# Designing a Minibinder Against a VOC Domain-Containing Protein

The target is a VOC domain-containing protein from Actinomycetota.

Target sequence: MELRYLYVGSPDVGRAVAAWLRVPGAKARWRFRHFGADVAAIDVGSAPVVLLADHRPPGSILPIYAVDDLDSSLETLEEAGWSRDVGPMGTPEGLACVVRHDDGGTIALLKVERPNAMDSAYADGANAHAVRLAAAP

Starting minibinder: MKKPKLTKEKLEEKIEFMSVFILFARGPKGKFTKEFVEEVIEYAEYIEEILEYNEEELPEEDIEELRKLFEENLEEFRKAVEKQ

The two are predicted to dock like this:
């Protein structure tokens, strides 16, 4: 299991993006506004990618782990006392599931099948939900 | 009536984007709010309309696959709501 994303609750995504872009090497990859949520992805040069989202509680952090096999990872975690909170569901990158433990907290598991799906959706100039980041001429 | 013609991949993307927001809408100690559940139902009705609009322009097996994905993701949502 490898840490792929940190999903950070950020009530003002635009300001959070601006703050991150002052960090040397940080780059904004994509940003969507959809389902009443504003979510931006920041690449800091290494894993994890930081997701800044206003539909999550302010200051909350949800770790998202990439796994090789979702079913076997779920079985292993369930044997360790974790339970499924939401999912599995099909997402653009692959199957994902949120899991929870009373003492261990909450994480998500993601089987990555299409690692560039969010970037591809963002690159689609016709995507009405993509929020264009400032671009240099 | 100028409804857009969409590919299988674009229809799949719409279903999967809805599911991403469902998966992550509930905070560590929270519940899906009534307002959020109502939003999901409204978007599910919209997705159903788009599937119906495009259904005759796509292979039957592609529409069946999309509907299965949609129904499975909605069933997982219903289960999650019922647990809270």
């Amino acid at each position: 299991m490898e840490l792929r994303y940190l999903y950070v609750g950020s009530p003002d995504v635009g300001r959070a993006v601006a703050a991150w872009l002052r960090v040397p090497g940080a780059k904004a990859r994509w940003r969507f506004r959809h389902f009443g949520a504003d979510v931006a992805a920041i690449d800091v040069g290494s894993a994890p990618v930081v997701l800044l989202a206003d539909h999550r509680p302010p200051g909350s952090i949800l770790p998202i782990y990439a796994v090789d096999d979702l079913d076997s990872s779920l079985e292993t975690l369930e044997e360790a006392g974790w339970s499924r909170d939401v999912g599995p569901m099909g997402t653009p990158e692959g199957l994902a599931c949120v899991v929870r433990h009373d003492d261990g907290g909450t994480i998500a598991l993601l089987k990555v099948e299409r690692p560039n799906a969010m970037d591809s959706a963002y690159a689609d100039g016709a995507n009405a939900h993509a929020v264009r980041l400032a671009a240099a001429p | 009536m100028k409804k857009p013609k969409l590919t299988k991949e674009k229809l799949e993307e719409k279903i999967e984007f809805m599911s991403v927001f469902i998966l992550f809408a509930r905070g560590p100690k929270g519940k899906f709010t009534k307002e959020f559940v109502e939003e999901v139902i409204e978007y599910a009705e919209y997705i159903e309309e788009i599937l119906e609009y495009n259904e005759e322009e796509l292979p039957e097996e592609d529409i069946e696959e999309l509907r299965k994905l949609f129904e499975e993701n909605l069933e997982e949502f219903r289960k999650a709501v019922e647990k809270q």

Every structure and every outcome below is computed; no laboratory measurement of binding stands behind any of them.

## The first helix and the loop after it

The first variant carries two substitutions: valine 20 to serine, on helix 1, and phenylalanine 32 to tyrosine, in the loop that follows. It comes out ahead of the starting design in the prediction. In the start, the binder's Val20 packs against the target's Thr91, while Phe32 has no steady partner. Ser20 touches Thr91 and Pro92 only lightly, and Tyr32 makes slight contact with the target's Val86. A small polar side chain probably sits more easily than valine beside threonine, though the two changes came together and can't be credited separately. Both are carried forward, and this variant becomes the template.

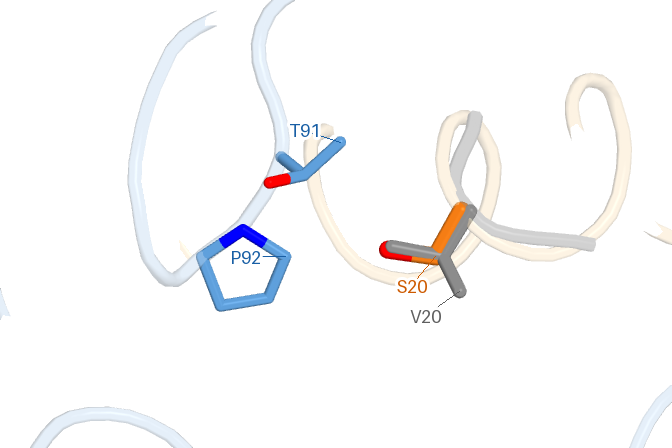
Close-up of valine 20 to serine near the target's Thr91 and Pro92, with the old side chain in gray, the new one in orange and the target's residues in blue. Throughout, dashed lines are the polar contacts of just the one model drawn; the discussion ignores those that don't recur across predictions.

Next, two glutamates on helix 1 change: glutamate 13 to phenylalanine and glutamate 16 to glycine. This variant, too, is predicted to bind more tightly than the template. Glu13 sits close to the target's Asp124, a meeting of like charges. Phe13 instead packs on Pro92, Met118 and Ala121 of the target. At position 16 the price is visible: Glu16 has a salt bridge with the target's Arg114 and packs on Gly90, Thr91 and Pro92, whereas Gly16 keeps only faint contact with the last three. Swapping a repelled charge for a greasy ring on a greasy patch is a likely reason for the gain, but the pair arrived together. Both substitutions join the template.

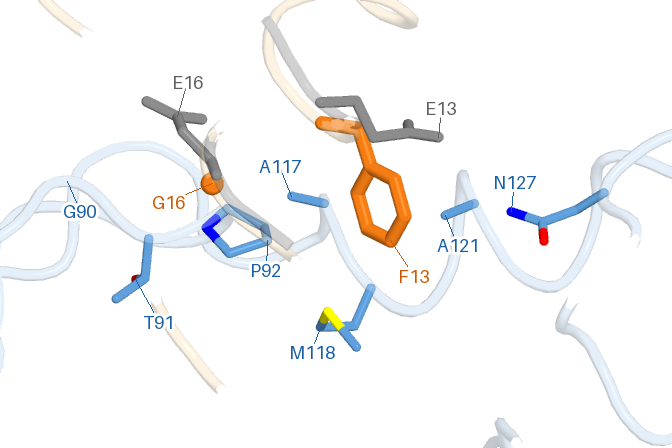
Close-up of glutamate 13 to phenylalanine and glutamate 16 to glycine, with the target's Pro92, Met118, Ala121 and neighboring residues.

## Helix 2, helix 3 and the start of helix 1

Here phenylalanine 36 on helix 2 becomes leucine, and glutamate 76 on helix 3 becomes aspartate. The variant underperforms the template in silico by a wide margin. Phe36 stacks its bulk against the target's Phe35, and Leu36 loses that contact. Glu76 packs on the target's Gly87 and Met89; the shorter Asp76 only grazes Pro88 and Met89. Both new side chains are smaller than the old ones, which may leave the surface less well covered. Neither is kept, and the next variant starts again from the same template, as happens whenever a variant fails to come out ahead.

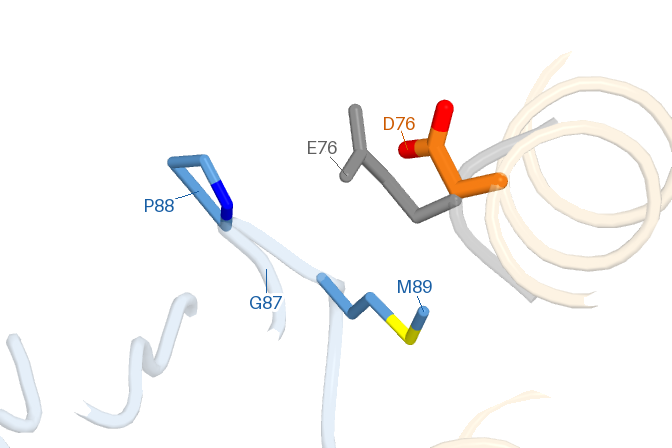
Close-up of glutamate 76 to aspartate near the target's Gly87, Pro88 and Met89.

The next pair is glutamate 12 to isoleucine, on helix 1, and tyrosine 32 to glutamate, in the loop. Predicted affinity drops sharply against the template. Glu12 holds a salt bridge with the target's Arg114; Ile12 can only pack against that arginine. Tyr32's light touch on the target's Val86 disappears with Glu32, perhaps because a charged group has little to gain from a greasy valine. Elsewhere, the binder's Phe17 loses Met118 and its Phe24 loses Ala108. Which substitution does the greater harm is not clear from this variant.

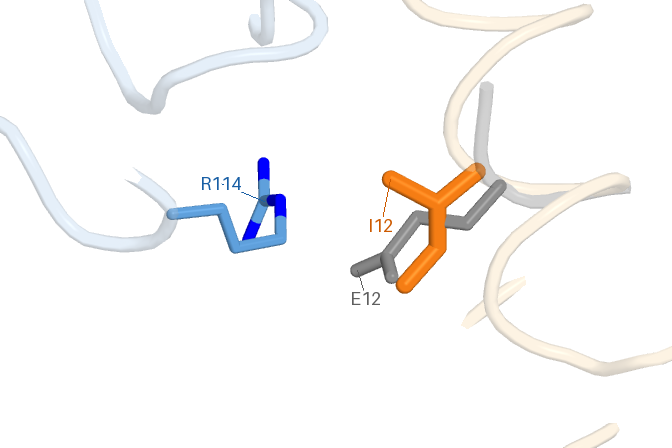
Close-up of glutamate 12 to isoleucine beside the target's Arg114.

## Helix 3 against the target's Met89 and Gly90

Now glycine 30 in the loop becomes serine and asparagine 73 on helix 3 becomes isoleucine. The prediction barely separates this variant from the template, so the template stands. Position 30 has no steady target contact before or after. Asn73 packs on the target's Met89 and hydrogen-bonds to the backbone of Gly90. Ile73 keeps the packing and gives up the hydrogen bond, but the binder's Ser19 picks up one to the same backbone. That replacement, along with isoleucine's natural fit with methionine, may explain the even result.

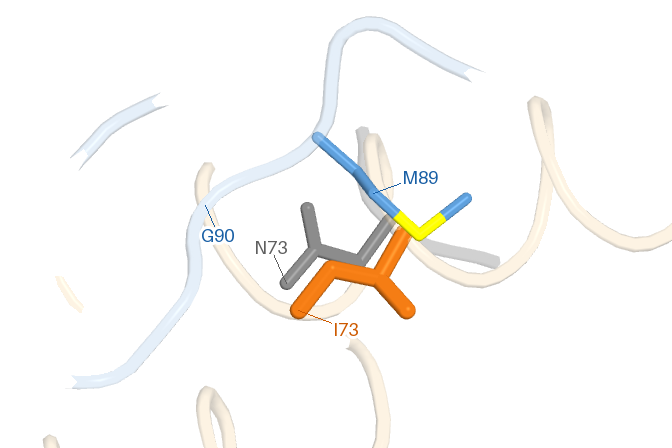
Close-up of asparagine 73 to isoleucine near the target's Met89 and Gly90.

Another variant combines proline 28 to tyrosine, in the loop, with asparagine 73 to lysine. It is expected to be a much weaker binder than the template. Pro28 packs on the target's Pro57, and its backbone hydrogen-bonds to Arg100; Tyr28 keeps the first contact and loses the second. Lys73 has only glancing contact with Met89 and Gly90, where Asn73 has both packing and a hydrogen bond. A long, charged side chain is probably a poor match for methionine, though the change at position 28 may share the blame.

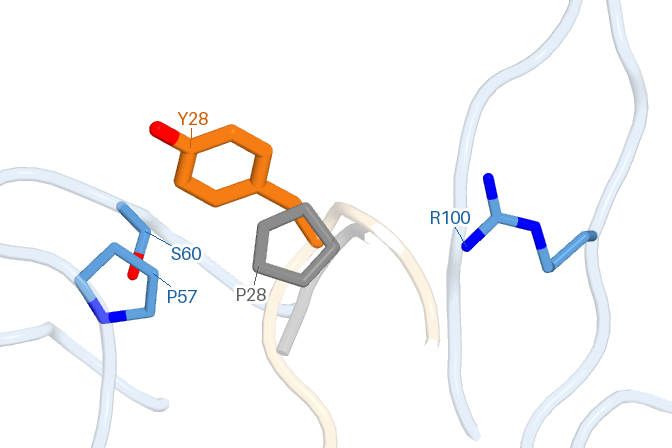
Close-up of proline 28 to tyrosine near the target's Pro57, Ser60 and Arg100.

The same lysine appears again in the next variant, asparagine 73 to lysine, this time with serine 20 returned to valine. The computed outcome is again far behind the template. Val20 regains its packing on the target's Thr91. Lys73 now does hydrogen-bond to the backbone of Gly90, but its packing on Met89 is gone. Two new hydrogen bonds also form, from the binder's Lys14 to His129 and from its Tyr43 to His34. These gains don't rescue the prediction. One thing that may count against it is the loss of packing elsewhere, as the binder's Phe36 leaves Phe35 and its Glu76 leaves Gly87.

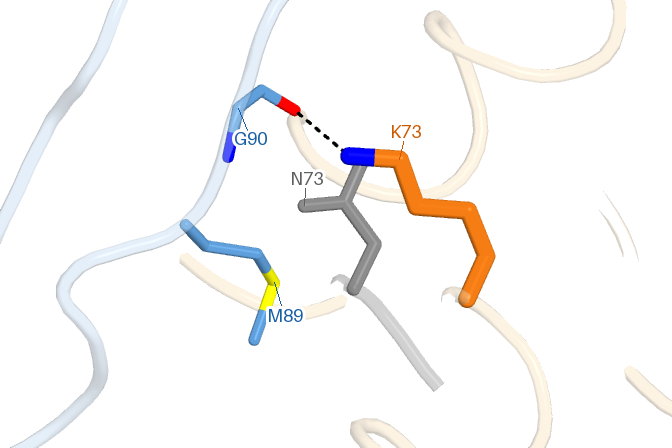
Close-up of asparagine 73 to lysine near the target's Met89 and Gly90.

Isoleucine 22 to threonine, on helix 1, comes next, together with glutamate 76 to serine, on helix 3. This variant is predicted to bind far more weakly than the template. Thr22 still packs on the target's Met89, as Ile22 does. Ser76 also stays on Met89 and gains a hydrogen bond to the backbone of Pro88, but it no longer reaches Gly87. The binder's Leu23 and Phe24 each lose a greasy contact, with Val98 and Ala108 respectively. Serine's short side chain may simply cover less of this surface than glutamate's does.

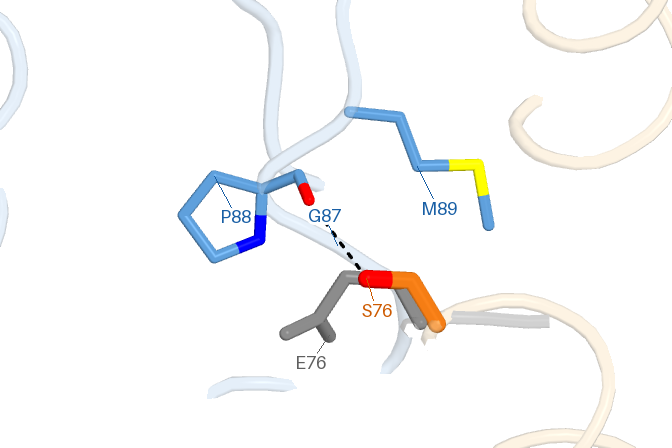
Close-up of glutamate 76 to serine near the target's Gly87, Pro88 and Met89.

## Both ends of helix 1 and its loop

Phenylalanine 13 to leucine and proline 28 to alanine make up the next variant, which comes out behind the template in the prediction. Leu13 still packs on the target's Pro92 and Ala121 but leaves Met118. Ala28 has no steady contact at all, so both the packing on Pro57 and the backbone hydrogen bond to Arg100 are lost. Less greasy surface at both positions is a plausible cause, with no way to divide it between them.

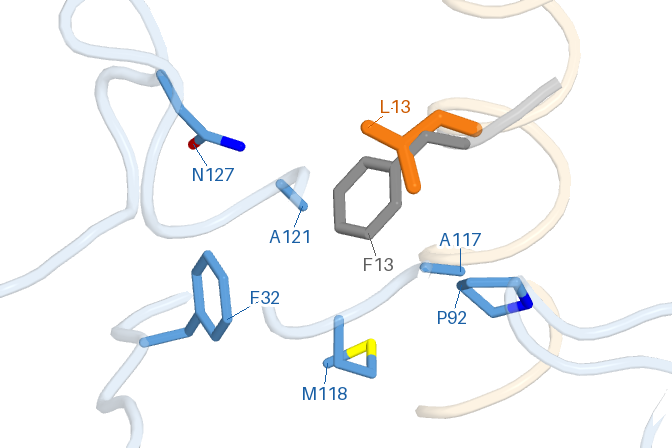
Close-up of phenylalanine 13 to leucine, with the target's Pro92, Met118, Ala121 and neighboring residues.

In the loop, glycine 27 changes to glutamate and tyrosine 32 to valine. Predicted affinity decreases relative to the template. On paper Glu27 looks useful, since it forms a salt bridge with the target's Arg56 and packs on Pro57, where Gly27 has nothing. Val32 loses the light contact with Val86. The binder as a whole also shifts on the target, and several contacts are traded: Phe21 leaves His55, Met18 leaves Phe35 and Phe17 leaves Met118. A new charge pair at the edge probably doesn't pay for that disturbance of the greasy contacts.

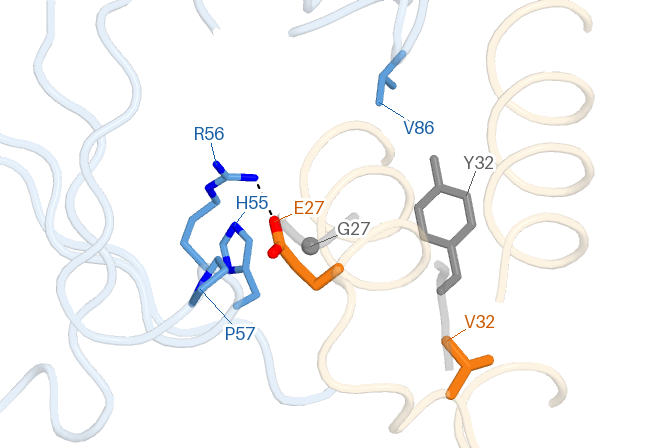
Close-up of glycine 27 to glutamate and tyrosine 32 to valine near the target's Arg56, Pro57, His55 and Val86.

Back on helix 1, glutamate 12 becomes tyrosine, while lysine 29 in the loop becomes glutamine. The variant is predicted to perform on a par with the template, which therefore stays in place. Tyr12 replaces the salt bridge to the target's Arg114 with a hydrogen bond and packing. Position 29 touches nothing steadily in either version. An uncharged aromatic side chain can evidently partner this arginine in the model about as well as a glutamate.

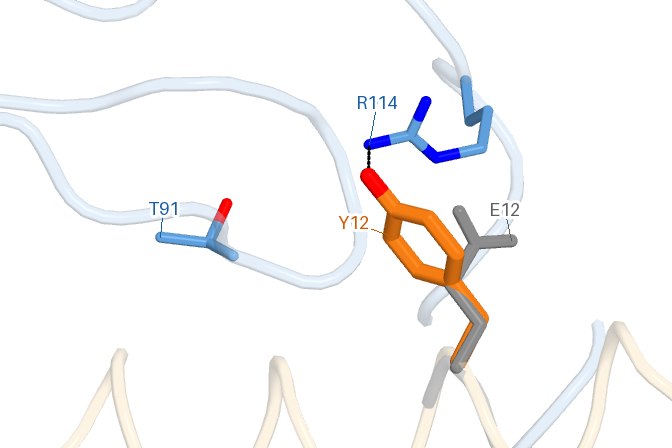
Close-up of glutamate 12 to tyrosine near the target's Arg114 and Thr91.

## The end of helix 3 and the face of helix 1

Two helix 3 residues change next: phenylalanine 77 to tyrosine and lysine 83 to serine. In silico, the result falls behind the template. Position 77 makes the same faint contact with the target's Met89 either way. Lys83 hydrogen-bonds to the backbone of Arg84 and Asp85, and Ser83 reaches neither, probably because it is too short. The binder's Arg26 and Pro28 also lose packing, on Val86 and Pro57, so the lysine may not be the whole story.

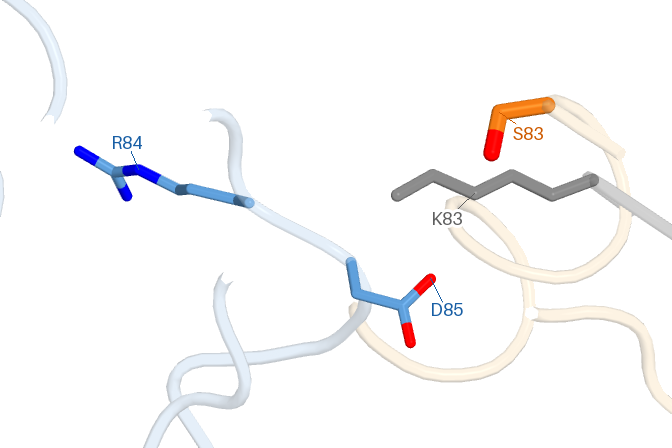
Close-up of lysine 83 to serine near the target's Arg84 and Asp85.

Serine 20 to glutamate, on helix 1, is paired with phenylalanine 36 to tyrosine, on helix 2. Against the template, this variant is expected to be a far weaker binder. Glu20 gains hydrogen bonds to the target's Tyr7 and His55 in place of serine's light contacts with Thr91 and Pro92. Tyr36, though still aromatic, leaves Phe35 and only brushes His55. Nearby, the binder's Phe17, Met18 and Phe21 each lose a contact. A charge placed among greasy side chains may cost more than its new hydrogen bonds return.

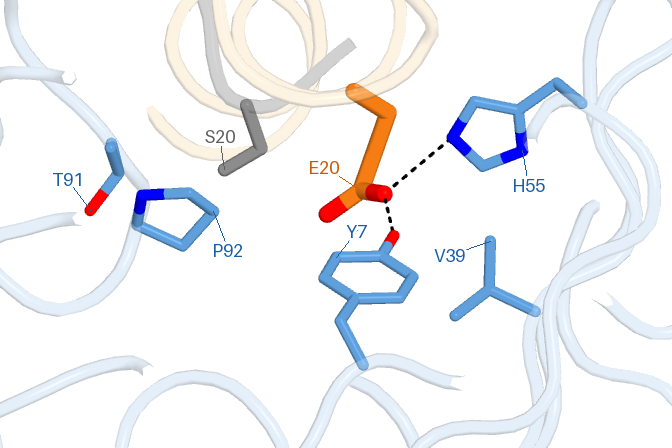
Close-up of serine 20 to glutamate, with the target's Tyr7, His55, Thr91 and neighboring residues.

Two more helix 1 positions follow, isoleucine 15 to leucine and phenylalanine 17 to isoleucine. The variant is predicted to bind more weakly than the template. Position 15 grazes the target's Gly90 in both versions. Phe17 packs on Phe32, His34 and Met118; Ile17 gives up Phe32 but adds Phe35 and Pro92. The contacts alone don't account for the decline, although losing an aromatic ring beside Phe32 and His34 may contribute.

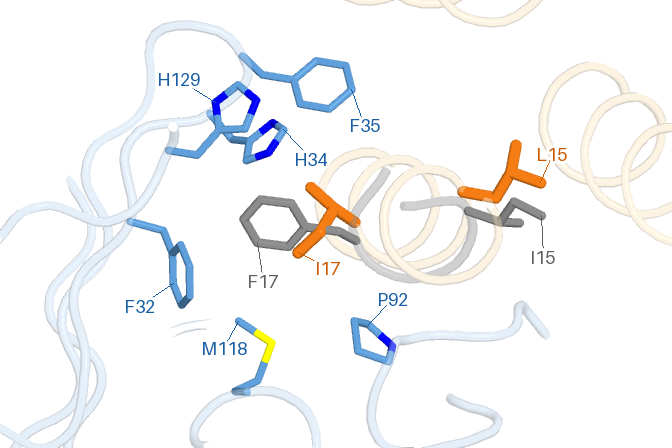
Close-up of phenylalanine 17 to isoleucine and isoleucine 15 to leucine, with the target's Phe32, His34, Met118 and neighboring residues.

Phenylalanine 24 to tryptophan, at the end of helix 1, comes with glycine 30 to aspartate in the loop. The pair underperforms the template in the computed ranking. Trp24 packs on the same five target residues as Phe24: Tyr7, Leu62, Ile64, Val98 and Ala108. What goes missing is the hydrogen bond from residue 24's backbone to Arg56. Asp30 adds a salt bridge with the target's Arg100, which does not make up the difference. Tryptophan may be slightly too large for a site that phenylalanine already fills.

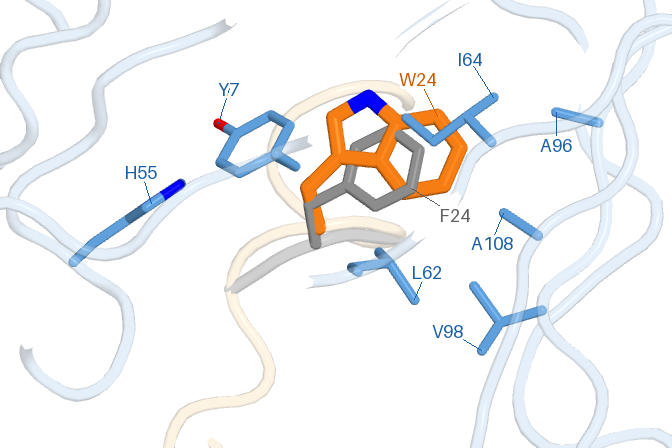
Close-up of phenylalanine 24 to tryptophan, with the target's Tyr7, Leu62, Ile64, Val98, Ala108 and neighboring residues.

Leucine 23 to alanine, on helix 1, and valine 40 to isoleucine, on helix 2, form another pair. Predicted affinity again falls below the template's. Leu23 packs on the target's Val86, Met89, Ala96 and Val98. Ala23 has only weak contact with three of these and none with Ala96. Position 40 packs on Phe35 before and after. The smaller side chain at 23 likely leaves greasy surface uncovered, which makes it the more natural suspect, though not a proven one.

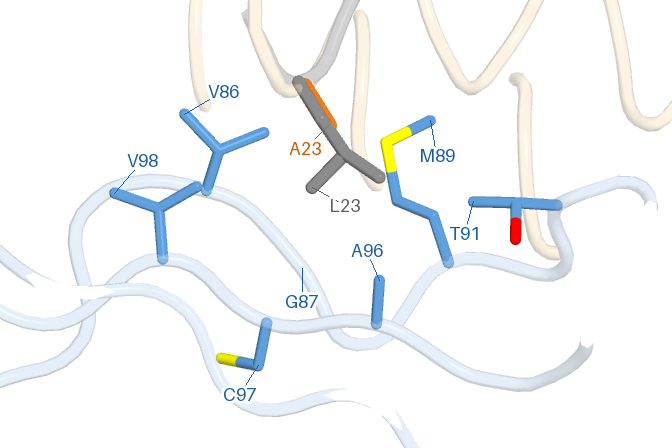
Close-up of leucine 23 to alanine, with the target's Val86, Met89, Ala96, Val98 and neighboring residues.

## Arg114, Gly87 and the neighboring strands

Glutamate 12 now becomes aspartate and glutamate 76 becomes histidine. The prediction puts this variant level with the template, and neither substitution is carried forward. Asp12, one carbon shorter, barely reaches the target's Arg114, so the salt bridge goes. His76 keeps the packing on Gly87 and Met89, adds Pro88, and hydrogen-bonds to the backbone of Pro88. The fuller contact at 76 may offset what is lost at 12 and at Lys83, which drops its hydrogen bonds to the target.

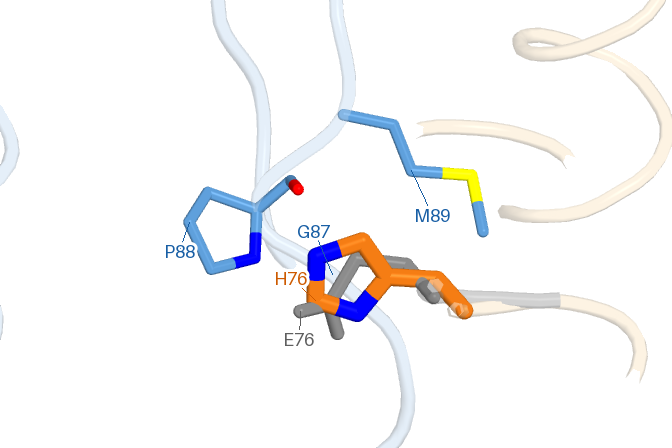
Close-up of glutamate 76 to histidine near the target's Gly87, Pro88 and Met89.

The next variant joins phenylalanine 21 to methionine, on helix 1, with arginine 26 to tyrosine, in the loop. It is predicted to be a weaker binder than the template. Phe21 packs on the target's His34, Phe35, Ala37 and His55, while Met21 keeps only Phe35 and His55. Arg26 has a salt bridge with Asp85 and a backbone hydrogen bond to Arg56; Tyr26 has neither, and packs on Asp85 and Val86 instead. Losing a positive charge beside an aspartate is one likely cost, and losing the ring at 21 is another.

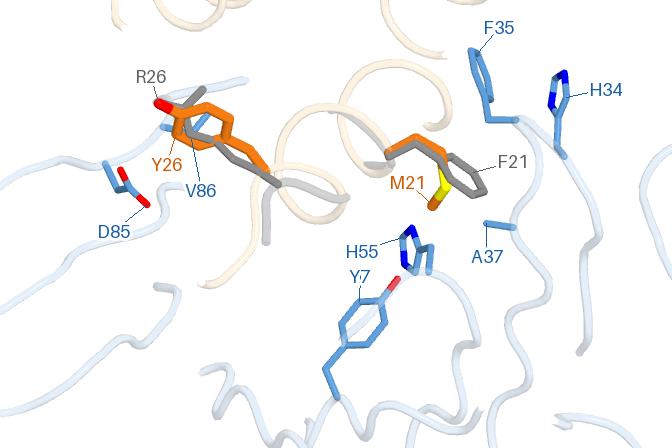
Close-up of phenylalanine 21 to methionine and arginine 26 to tyrosine, with the target's His34, Ala37, Asp85, Val86 and neighboring residues.

Finally, glutamate 12 becomes leucine and leucine 69, on helix 3, becomes tyrosine. This variant outperforms the template in silico, and both substitutions are kept. Leu12 has no steady target contact, so the salt bridge with Arg114 is gone. Leu69 packs on the target's Gly90; Tyr69 does the same and adds hydrogen bonds to the backbone of Gly90 and Thr91. Tyrosine offers both a greasy ring and a polar hydroxyl, which may suit this stretch, but the share owed to each substitution is unknown.

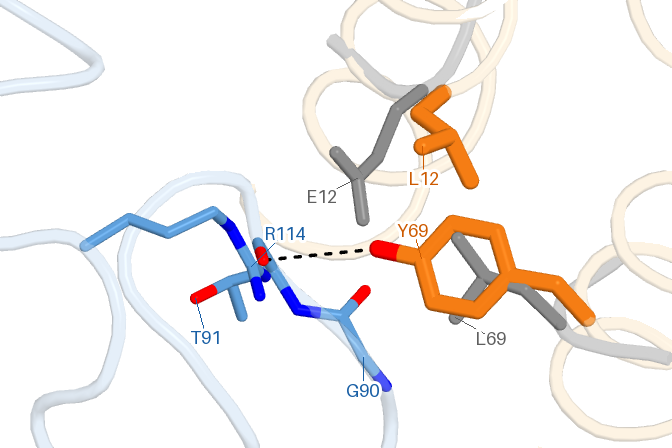
Close-up of leucine 69 to tyrosine and glutamate 12 to leucine near the target's Gly90, Thr91 and Arg114.

That last variant is the best design overall, and its predicted binding is far stronger than the starting design's. It differs from the start by Leu12, Phe13, Gly16, Ser20, Tyr32 and Tyr69.

Best design: MKKPKLTKEKLLFKIGFMSSFILFARGPKGKYTKEFVEEVIEYAEYIEEILEYNEEELPEEDIEELRKYFEENLEEFRKAVEKQ

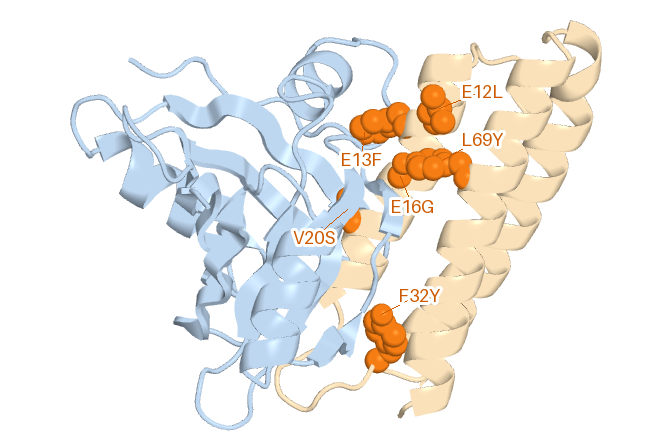
The whole complex, with the target in pale blue, the binder in pale orange and the side chains that differ from the start as orange spheres.

## What this target wants from a binder

The predictions favor a greasy, well-filled face on helix 1. Phe17, Phe21, Leu23 and Phe24 cover the target's strands, and every replacement there ranked lower, whether smaller or larger, though always alongside a second change. Phe13 extends that face toward Pro92 and Met118. On helix 2, Phe36 belongs against the target's Phe35; leucine and tyrosine both lost that contact in variants that fell far behind.

Around Gly87 to Thr91, the predictions favor side chains that combine packing with hydrogen bonds to the backbone, as Tyr69 and Asn73 do. Isoleucine is tolerated at 73, but lysine fared badly in both its pairings. At 76, glutamate or histidine keeps contact with Gly87, while the shorter aspartate and serine do not. Position 20 seems to prefer a small serine to valine or glutamate.

At the rim, Arg26 suits Asp85, Lys83 suits the backbone beside it, and Pro28 suits Pro57, though none was changed alone. Tyr32 is best left in place, on similarly shared evidence. The salt bridge from position 12 to Arg114 looks expendable, since tyrosine, aspartate and leucine all held level or better in their pairings.

What to avoid, then, is trimming the greasy face, setting charges within or beside it, and counting on a new salt bridge at the edge to repay lost packing.